Scientist: The target is a bacterial RNA polymerase sigma factor of the sigma-70 family.

Target sequence: MIHDDESDDSLMEKAAAGNTAAFDRIVRRHQHRLQRFATRMLGGDSARGADVAVGAFLRLWESRGTFRSCGQLGAWLLKSAYRQCLDLLGERIHEPLDADFGTPGESLDARVEKTALAQAVRDAVMELPQSHRAVLVLSVYEGMSYDAIAAALEIPAGTVASRKNHAISILRGRLAAWNDDLLELRQ

Starting binder: SSLGEFLISVKQSKEIDPMTDTPEEIREKLIKIWKKVEGSEEELDEALFLGFAVIRRKRRELLKALQ

Predicted complex (target, then binder):
Amino acid sequence: MIHDDESDDSLMEKAAAGNTAAFDRIVRRHQHRLQRFATRMLGGDSARGADVAVGAFLRLWESRGTFRSCGQLGAWLLKSAYRQCLDLLGERIHEPLDADFGTPGESLDARVEKTALAQAVRDAVMELPQSHRAVLVLSVYEGMSYDAIAAALEIPAGTVASRKNHAISILRGRLAAWNDDLLELRQ
Amino acid sequence: SSLGEFLISVKQSKEIDPMTDTPEEIREKLIKIWKKVEGSEEELDEALFLGFAVIRRKRRELLKALQ
């Protein structure tokens, strides 16, 4: 067996002992999904998406001595990211200095397509209720199973299905002006 | 594989001032930390992007503590 088979639980035991190489593997395994999820929750704001992702990992590191995932580290990280997204979305932040506080370097995942259709979809997703938005992003964009989403968001699997269907219904109404374009993509 | 150690080191750094250092000063200090953890040049841009995220979080925490 190669070390690609090492479980999240095994890596966390090593990280709890101070092994930063094990922590590195956890970060590399999970960070891009966390960044993509948080960025979409936040309307395409990749800088704030990165803030959320690193926050989840640093919280994991600081809690390493008492952490117990039992095979649910991915769900735990997504739950941490989700809660941080909700905090950011609920805050009224006036940060003109932070608008220019980004790195000039580009994240590999930071580039967002800028077509008129893509912008309309992004805006419509941002108008969803936050719980519906999370279900939509994890199911449609991240391709997660309903059971995995239920674990991450701590809701029943049936609720995942109903919220996804409701989110899609809302999006259809919001994107009605784009119906011909959307129908062509489905064909 | 130095990215996790880098993030920990940036969080713990006393040499980066989240409130007063300019973005260019922060970038230079982040590069020094990345070199200390033997990070690859191929990953430098990603590391800097995430390192700034750590600094922005520290800045936000300090601003909240002042309010």
């Amino acid at each position: 067996m190669i070390h690609d088979d090492e479980s999240d639980d095994s890596l966390m035991e090593k990280a709890a002992a101070g092994n930063t190489a094990a922590f590195d593997r956890i970060v590399r395994r999970h960070q891009h999904r966390l960044q993509r999820f948080a960025t979409r929750m936040l309307g395409g704001d990749s800088a704030r998406g990165a803030d959320v992702a690193v926050g989840a990992f640093l919280r994991l590191w600081e809690s390493r001595g008492t952490f117990r995932s039992c095979g649910q580290l991915g769900a735990w990280l997504l739950k941490s990211a989700y809660r941080q997204c909700l905090d950011l979305l609920g805050e009224r932040i006036h940060e003109p200095l932070d608008a220019d506080f980004g790195t000039p370097g580009e994240s590999l995942d930071a580039r967002v397509e800028k077509t008129a259709l893509a912008q309309a979809v992004r805006d419509a997703v941002m108008e969803l209720p936050q719980s519906h938005r999370a279900v939509l992003v994890l199911s449609v964009y991240e391709g997660m199973s309903y059971d995995a989403i239920a674990a991450a968001l701590e809701i029943p699997a049936g609720t995942v299905a109903s919220r996804k269907n409701h989110a899609i219904s809302i999006l259809r109404g919001r994107l009605a002006a784009w119906n011909d374009d959307l129908l062509e993509l489905r064909q | 594989s130095s990215l996790g150690e880098f993030l920990i080191s940036v969080k713990q750094s006393k040499e980066i001032d989240p409130m007063t250092d300019t973005p260019e000063e922060i970038r230079e200090k982040l590069i020094k930390i990345w070199k200390k953890v033997e990070g690859s040049e191929e990953e430098l841009d990603e590391a800097l992007f995430l390192g700034f995220a750590v600094i922005r979080r520290k800045r936000r925490e300090l601003l909240k503590a002042l309010q």

Colleague: All structures and binding outcomes here are computed, not measured.

Scientist: Would you expect Leu7Trp to loosen this binder's hold on the target?

Colleague: Yes, the predicted hold is far looser. Leu7, in the binder's first helix, rests against target Val54, while the mutant has no reliable bound pose. Tryptophan's double ring is probably too bulky for that spot. The starting design remains the current lead.

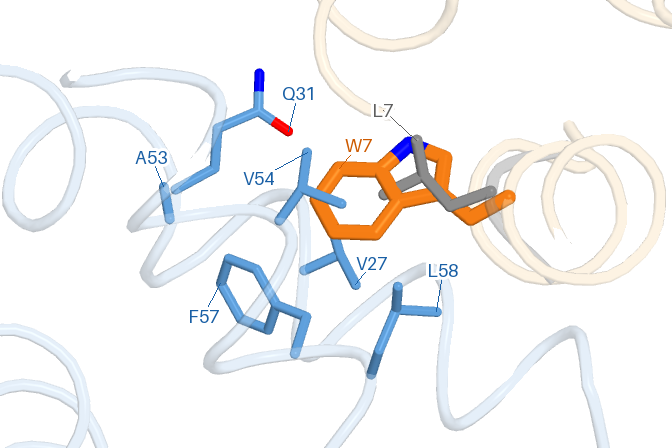
Leu7Trp near target Val27, Val54 and Leu58, with the old side chain gray, the new one orange and target residues blue. Each close-up shows one of several predicted models, with close polar atoms joined by dashes; the discussion ignores those that don't recur across predictions.

Scientist: Does Arg27Phe/Ala53Phe reduce binding?

Colleague: Yes, predicted binding drops sharply, and both edits are discarded. Binder Arg27, in the second helix, only grazes target Thr103, but Ala53, in the third, nestles against target Ala50, Asp51 and Val54. The mutant cannot be placed with confidence. I suspect crowding at position 53, though this pair doesn't isolate it.

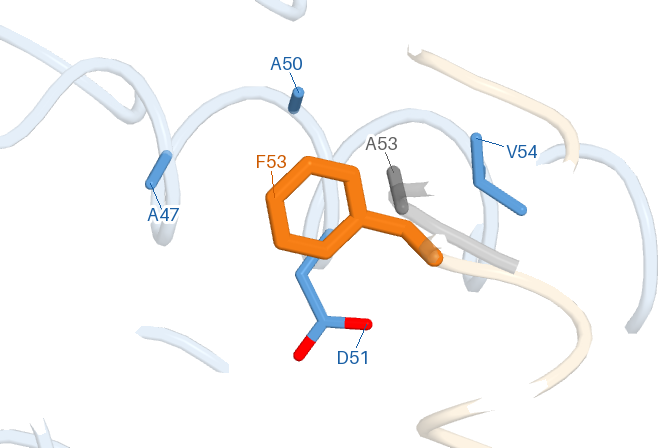
Ala53Phe with target Ala47, Ala50, Asp51 and Val54.

Scientist: Is binding preserved, improved or reduced following Ser2Tyr/Arg27Tyr?

Colleague: Reduced, in the prediction, so neither stays. Near the binder's tip, Ser2 brushes target Asp24 and Arg28, and tyrosine brushes only Asp24. Tyr27 loses the arginine's faint touch on target Thr103. Neither ring finds a surface to pack against, but such marginal contacts hardly explain the decline.

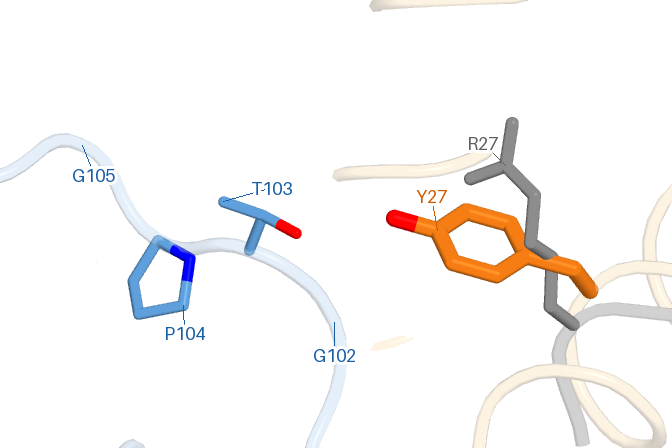
Arg27Tyr beside the target loop from Gly102 to Gly105.

Scientist: Should Ser9Arg/Arg57Ile loosen the hold?

Colleague: No, it is predicted to tighten it, and this mutant becomes the current lead. Binder position 9 makes no lasting contact with either side chain. In the third helix, Arg57 hydrogen-bonds to target Gln84 and the Asp51 backbone, and lies against Asp51 and Gly55. Isoleucine gives up those bonds and packs against target Asp51 and Val54.

Elsewhere, binder Leu3 loses target Val27, and binder Leu7 and Val54 both lose target Val54. A compact hydrophobic group may suit position 57, but the credit belongs to the pair.

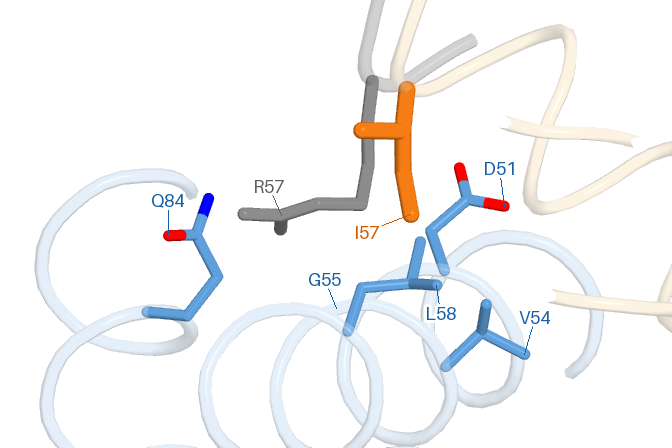
Arg57Ile with target Asp51, Val54, Gly55 and Gln84.

Scientist: Does Leu3Lys/Gly4Val weaken binding?

Colleague: Yes, modelled binding weakens, so the current lead stands. Leu3 and Gly4, at the start of the binder's first helix, both make backbone hydrogen bonds to target Asp24. Those disappear, with Lys3 making no stable contact and Val4 packing against target Thr20, Phe23 and Asp24.

Binder Ile8, Glu43 and Glu46 also lose target Phe23, Arg28 and Gln31, respectively, while binder Arg60 and Lys64 gain target Leu88 and Asp87. That suggests the binder shifts, perhaps because valine needs room that glycine doesn't.

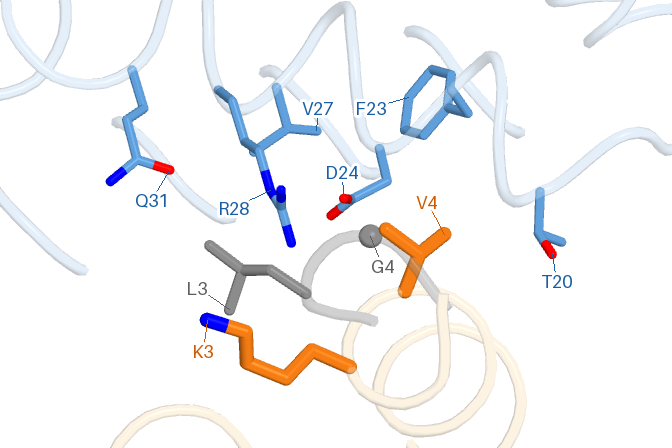
Leu3Lys/Gly4Val with target Thr20, Phe23, Asp24 and Val27.

Scientist: How does binding fare following Lys11Ile?

Colleague: It is predicted to fall, and the lysine stays. Both side chains pack against target Leu58 from the first helix. Binder Ser1 gains a hydrogen bond to target Arg28 and binder Phe49 meets target Ser46, while binder Ile57 loses target Asp51. These changes give no clear cause, although lysine's charge may suit nearby target Glu62, its salt-bridge partner in the starting design.

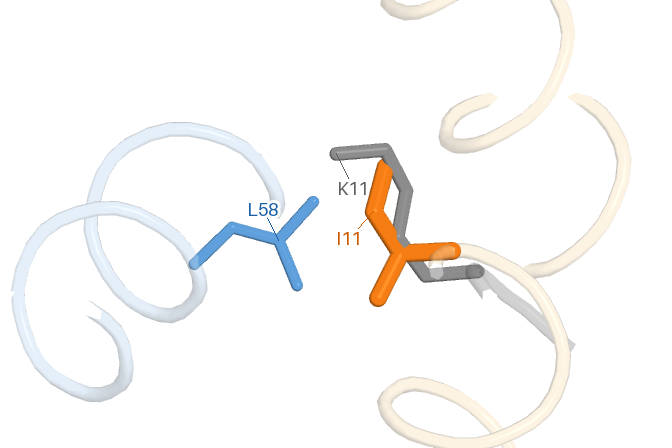
Lys11Ile beside target Leu58.

Scientist: Would you expect Ala53Leu to loosen the hold?

Colleague: Yes, drastically, according to the prediction, so alanine is kept. Its methyl group fits against target Ala50, Asp51 and Val54, and leucine leaves no dependable pose. This edit comes alone and echoes the mutant containing Ala53Phe. The two helices probably approach too closely here for a large side chain.

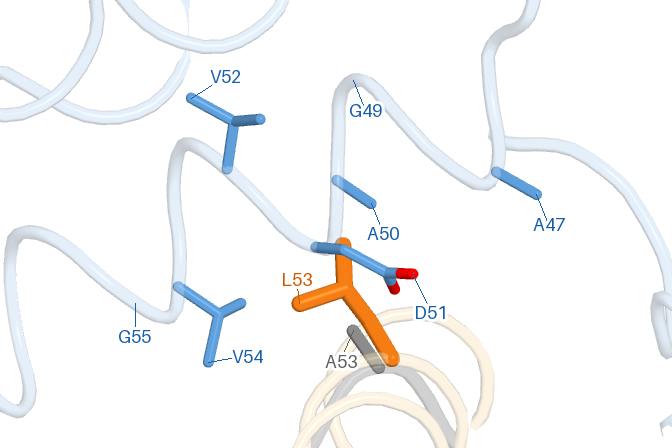
Ala53Leu laid onto the earlier design's pose, with target Ala50, Asp51 and Val54.

Scientist: Does Leu50His/Val54Thr reduce binding?

Colleague: Yes, computed binding is far weaker, and neither edit is retained. On the binder's third helix, Leu50 contacts target Val54, and binder Val54 contacts target Leu58. No convincing complex emerges for the mutant. Both edits put polar groups against a hydrophobic surface, where they may shed water without finding hydrogen-bond partners. Either could be responsible.

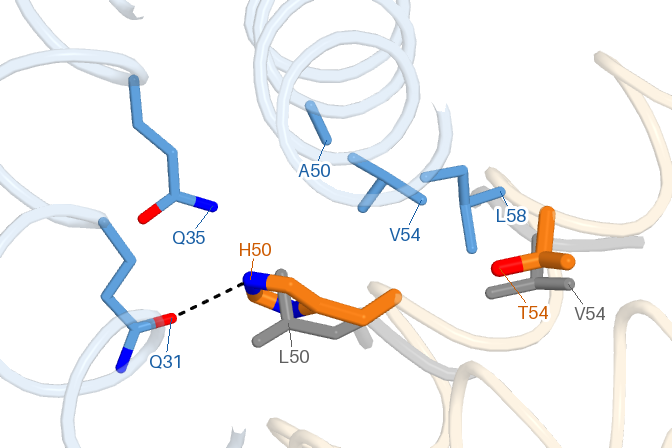
Leu50His/Val54Thr with target Gln31, Ala50, Val54 and Leu58.

Scientist: Is binding preserved, improved or reduced following Val54Ala?

Colleague: Improved, by prediction, making this the current lead. The binder's valine packs against target Leu58, whereas alanine only skims target Val54 and Leu58. Yet binder Leu3 and Leu7 recover their packing on target Val27 and Val54, and binder Ser1 hydrogen-bonds to target Arg28. The smaller group may let the first helix settle closer. Threonine, being about valine's size, would offer no such relief.

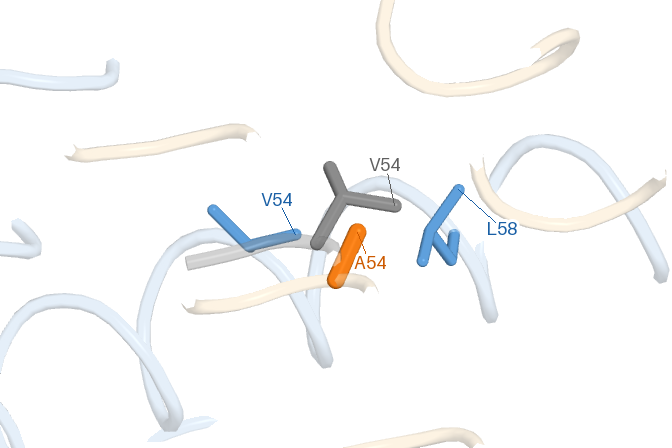
Val54Ala with target Val54 and Leu58.

Scientist: Would Glu46Tyr loosen the hold?

Colleague: No, the predicted hold is about the same, and the edit isn't carried forward. From the third helix, either side chain hydrogen-bonds to target Gln31, and the mutant adds a contact between binder Phe49 and target Gly105. Since tyrosine's hydroxyl can stand in as a partner, the negative charge seems dispensable.

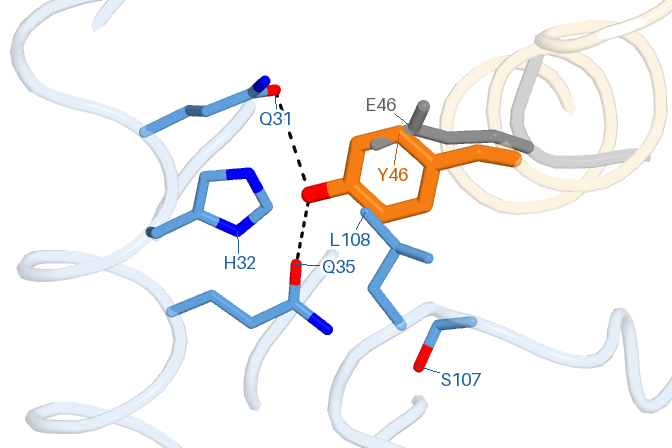
Glu46Tyr with target Gln31, His32 and Gln35.

Scientist: Does Ser1Gly reduce binding?

Colleague: No, it increases predicted binding, and the mutant takes over as the current lead. The binder's first residue gives up a hydrogen bond to target Arg28 and now just brushes Asp24 and Arg28. The contacts don't explain the gain, though an exposed bond at a flexible chain end may be worth little.

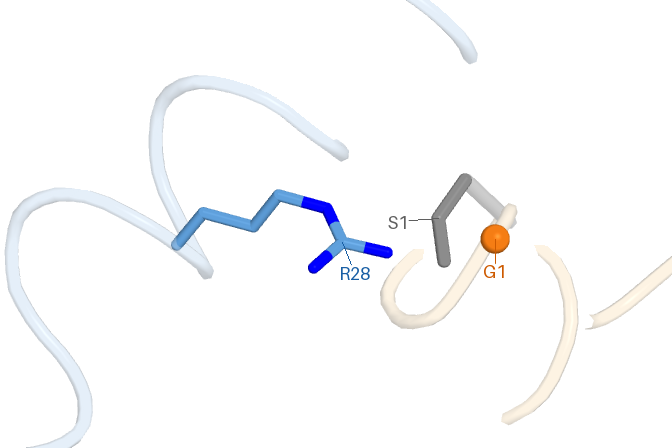
Ser1Gly beside target Arg28.

Scientist: What happens to binding following Leu3Glu/Ile57Glu?

Colleague: It is greatly reduced in the prediction, and both edits are dropped. Binder Leu3 and Ile57 cover target Val27 and Val54, respectively, and with glutamates the pose becomes uncertain. Carboxylates are poor partners for valines, and nearby target Asp24 and Asp51 could repel them. The two effects can't be separated.

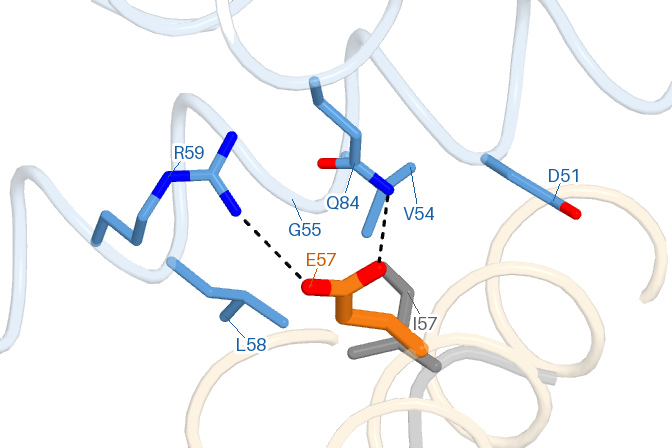
Ile57Glu with target Asp51, Val54, Gly55 and Leu58.

Scientist: Would you expect Glu38Gly to loosen the hold?

Colleague: No, the modelled hold is essentially unchanged, so the current lead keeps glutamate. This binder loop position has no persistent target contact before or after. A salt bridge appears between binder Lys11 and target Glu62, but brings no evident overall benefit.

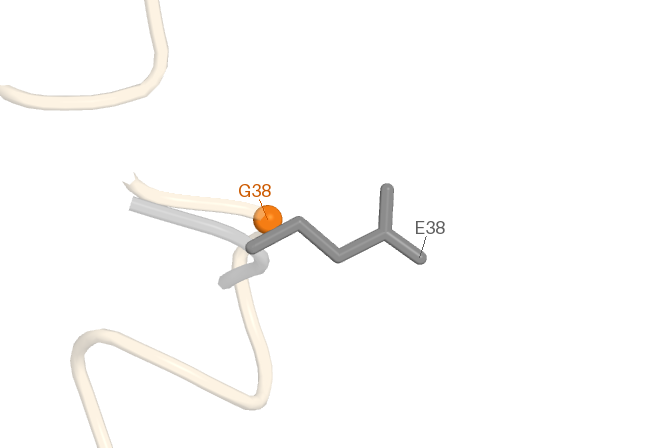
Glu38Gly, with no target residue close enough to be drawn.

Scientist: Does Gly1Asp/Arg59Trp reduce binding?

Colleague: Yes, predicted binding falls steeply, and neither is adopted. Binder Gly1 lightly touches target Asp24 and Arg28, and Arg59, in the third helix, grazes target Leu97. The mutant yields no trustworthy pose. Aspartate might be repelled by target Asp24, or tryptophan might crowd the target's loop, but such light contacts leave the cause open.

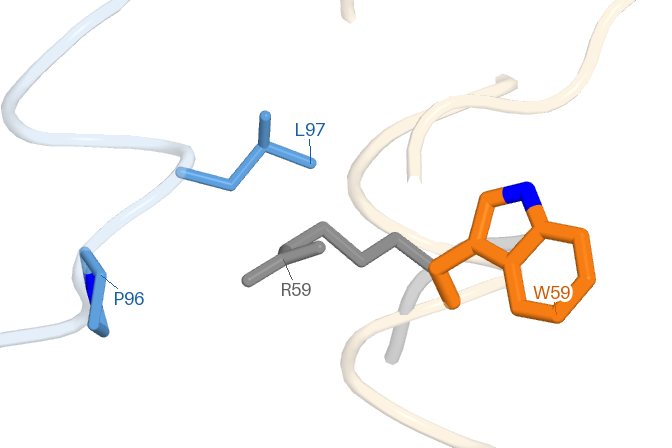
Arg59Trp laid onto the earlier design's pose, with target Pro96 and Leu97.

Scientist: Is binding preserved, improved or reduced following Glu5Asp?

Colleague: Roughly preserved, computationally, and the current lead is unchanged. Both residues sit against target Thr20 from the first helix. Aspartate keeps the charge and is one carbon shorter, so the extra reach appears unnecessary.

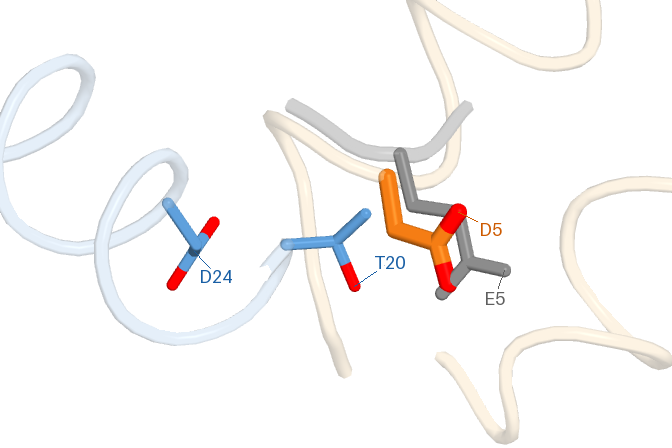
Glu5Asp with target Thr20 and Asp24.

Scientist: Should Leu62Lys/Leu66Met loosen the hold?

Colleague: No, the predicted hold tightens, and this becomes the current lead. Both positions lie toward the end of the binder's third helix, and neither engages the target consistently before or after. The contacts can't account for the gain. An effect on the binder's own helix is possible, but can't be assigned to either edit.

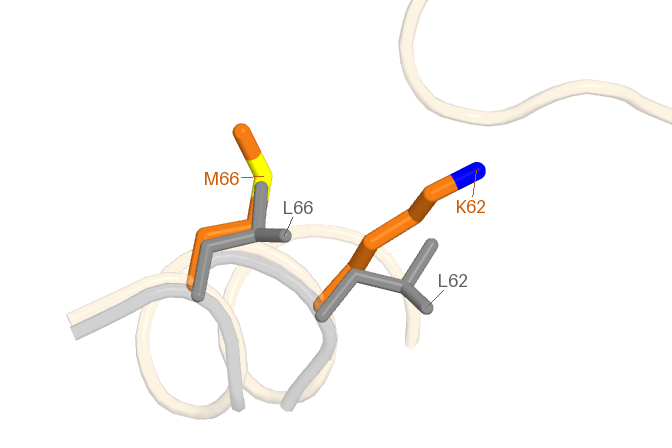
Leu62Lys/Leu66Met, with no target residue close enough to be drawn.

Scientist: Does Pro23Tyr reduce binding?

Colleague: No, predicted binding holds about level, and proline stays. In the binder's second helix, Pro23 packs against target Phe101, whereas tyrosine lies against the neighbouring Gly102. It seems to trade one contact with that loop for another of similar value.

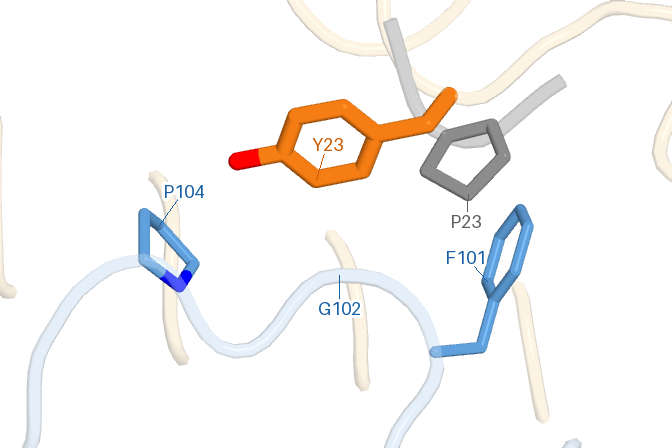
Pro23Tyr with target Phe101, Gly102 and Pro104.

Scientist: Which design comes out best overall?

Colleague: The one carrying Ser1Gly/Ser9Arg/Val54Ala/Arg57Ile/Leu62Lys/Leu66Met. It is predicted to bind far better than the starting design, with a confidently modelled interface.

Its sequence is: GSLGEFLIRVKQSKEIDPMTDTPEEIREKLIKIWKKVEGSEEELDEALFLGFAAIRIKRREKLKAMQ

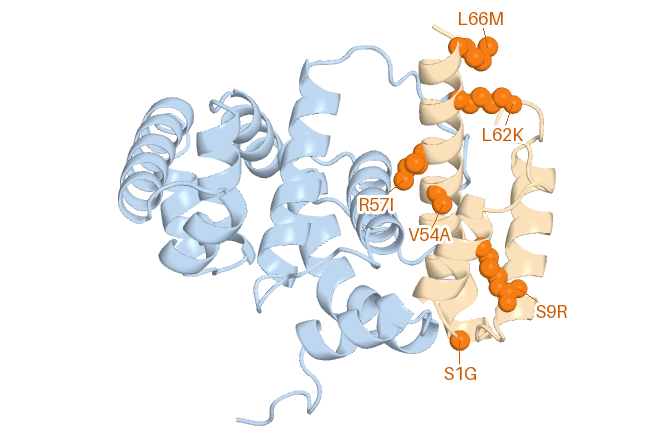
The whole final complex, with the target pale blue, the binder pale orange and side chains that differ from the start as orange spheres.

Scientist: So what does this target want from a binder?

Colleague: The predictions favor a close hydrophobic fit around target Val54, supplied by binder Leu7, Leu50, Ala53 and Ile57. Small side chains do best at binder positions 53 and 54, where alanine beats leucine and valine, respectively. Alongside, binder Leu3 covers target Val27, Ile8 meets target Phe23 and Trp61, and Lys11 lies on target Leu58, where it outperforms isoleucine. Binder Phe49 packs around target Ala50, while Pro23 and Phe52 hold target Phe101.

Polar contacts border that patch. The backbone of binder Leu3 and Gly4 bonds to target Asp24, and binder Glu43 and Arg56 form salt bridges with target Arg28 and Asp51. Binder position 46 hydrogen-bonds to target Gln31 with either glutamate or tyrosine, position 5 accepts either acidic residue, and position 1 favors glycine over serine.

The clearest thing to avoid is extra bulk at binder positions 7 and 53. The predictions also disfavor polar or charged replacements at 3, 50 and 54, and glutamate at 57, though that evidence comes only from paired edits.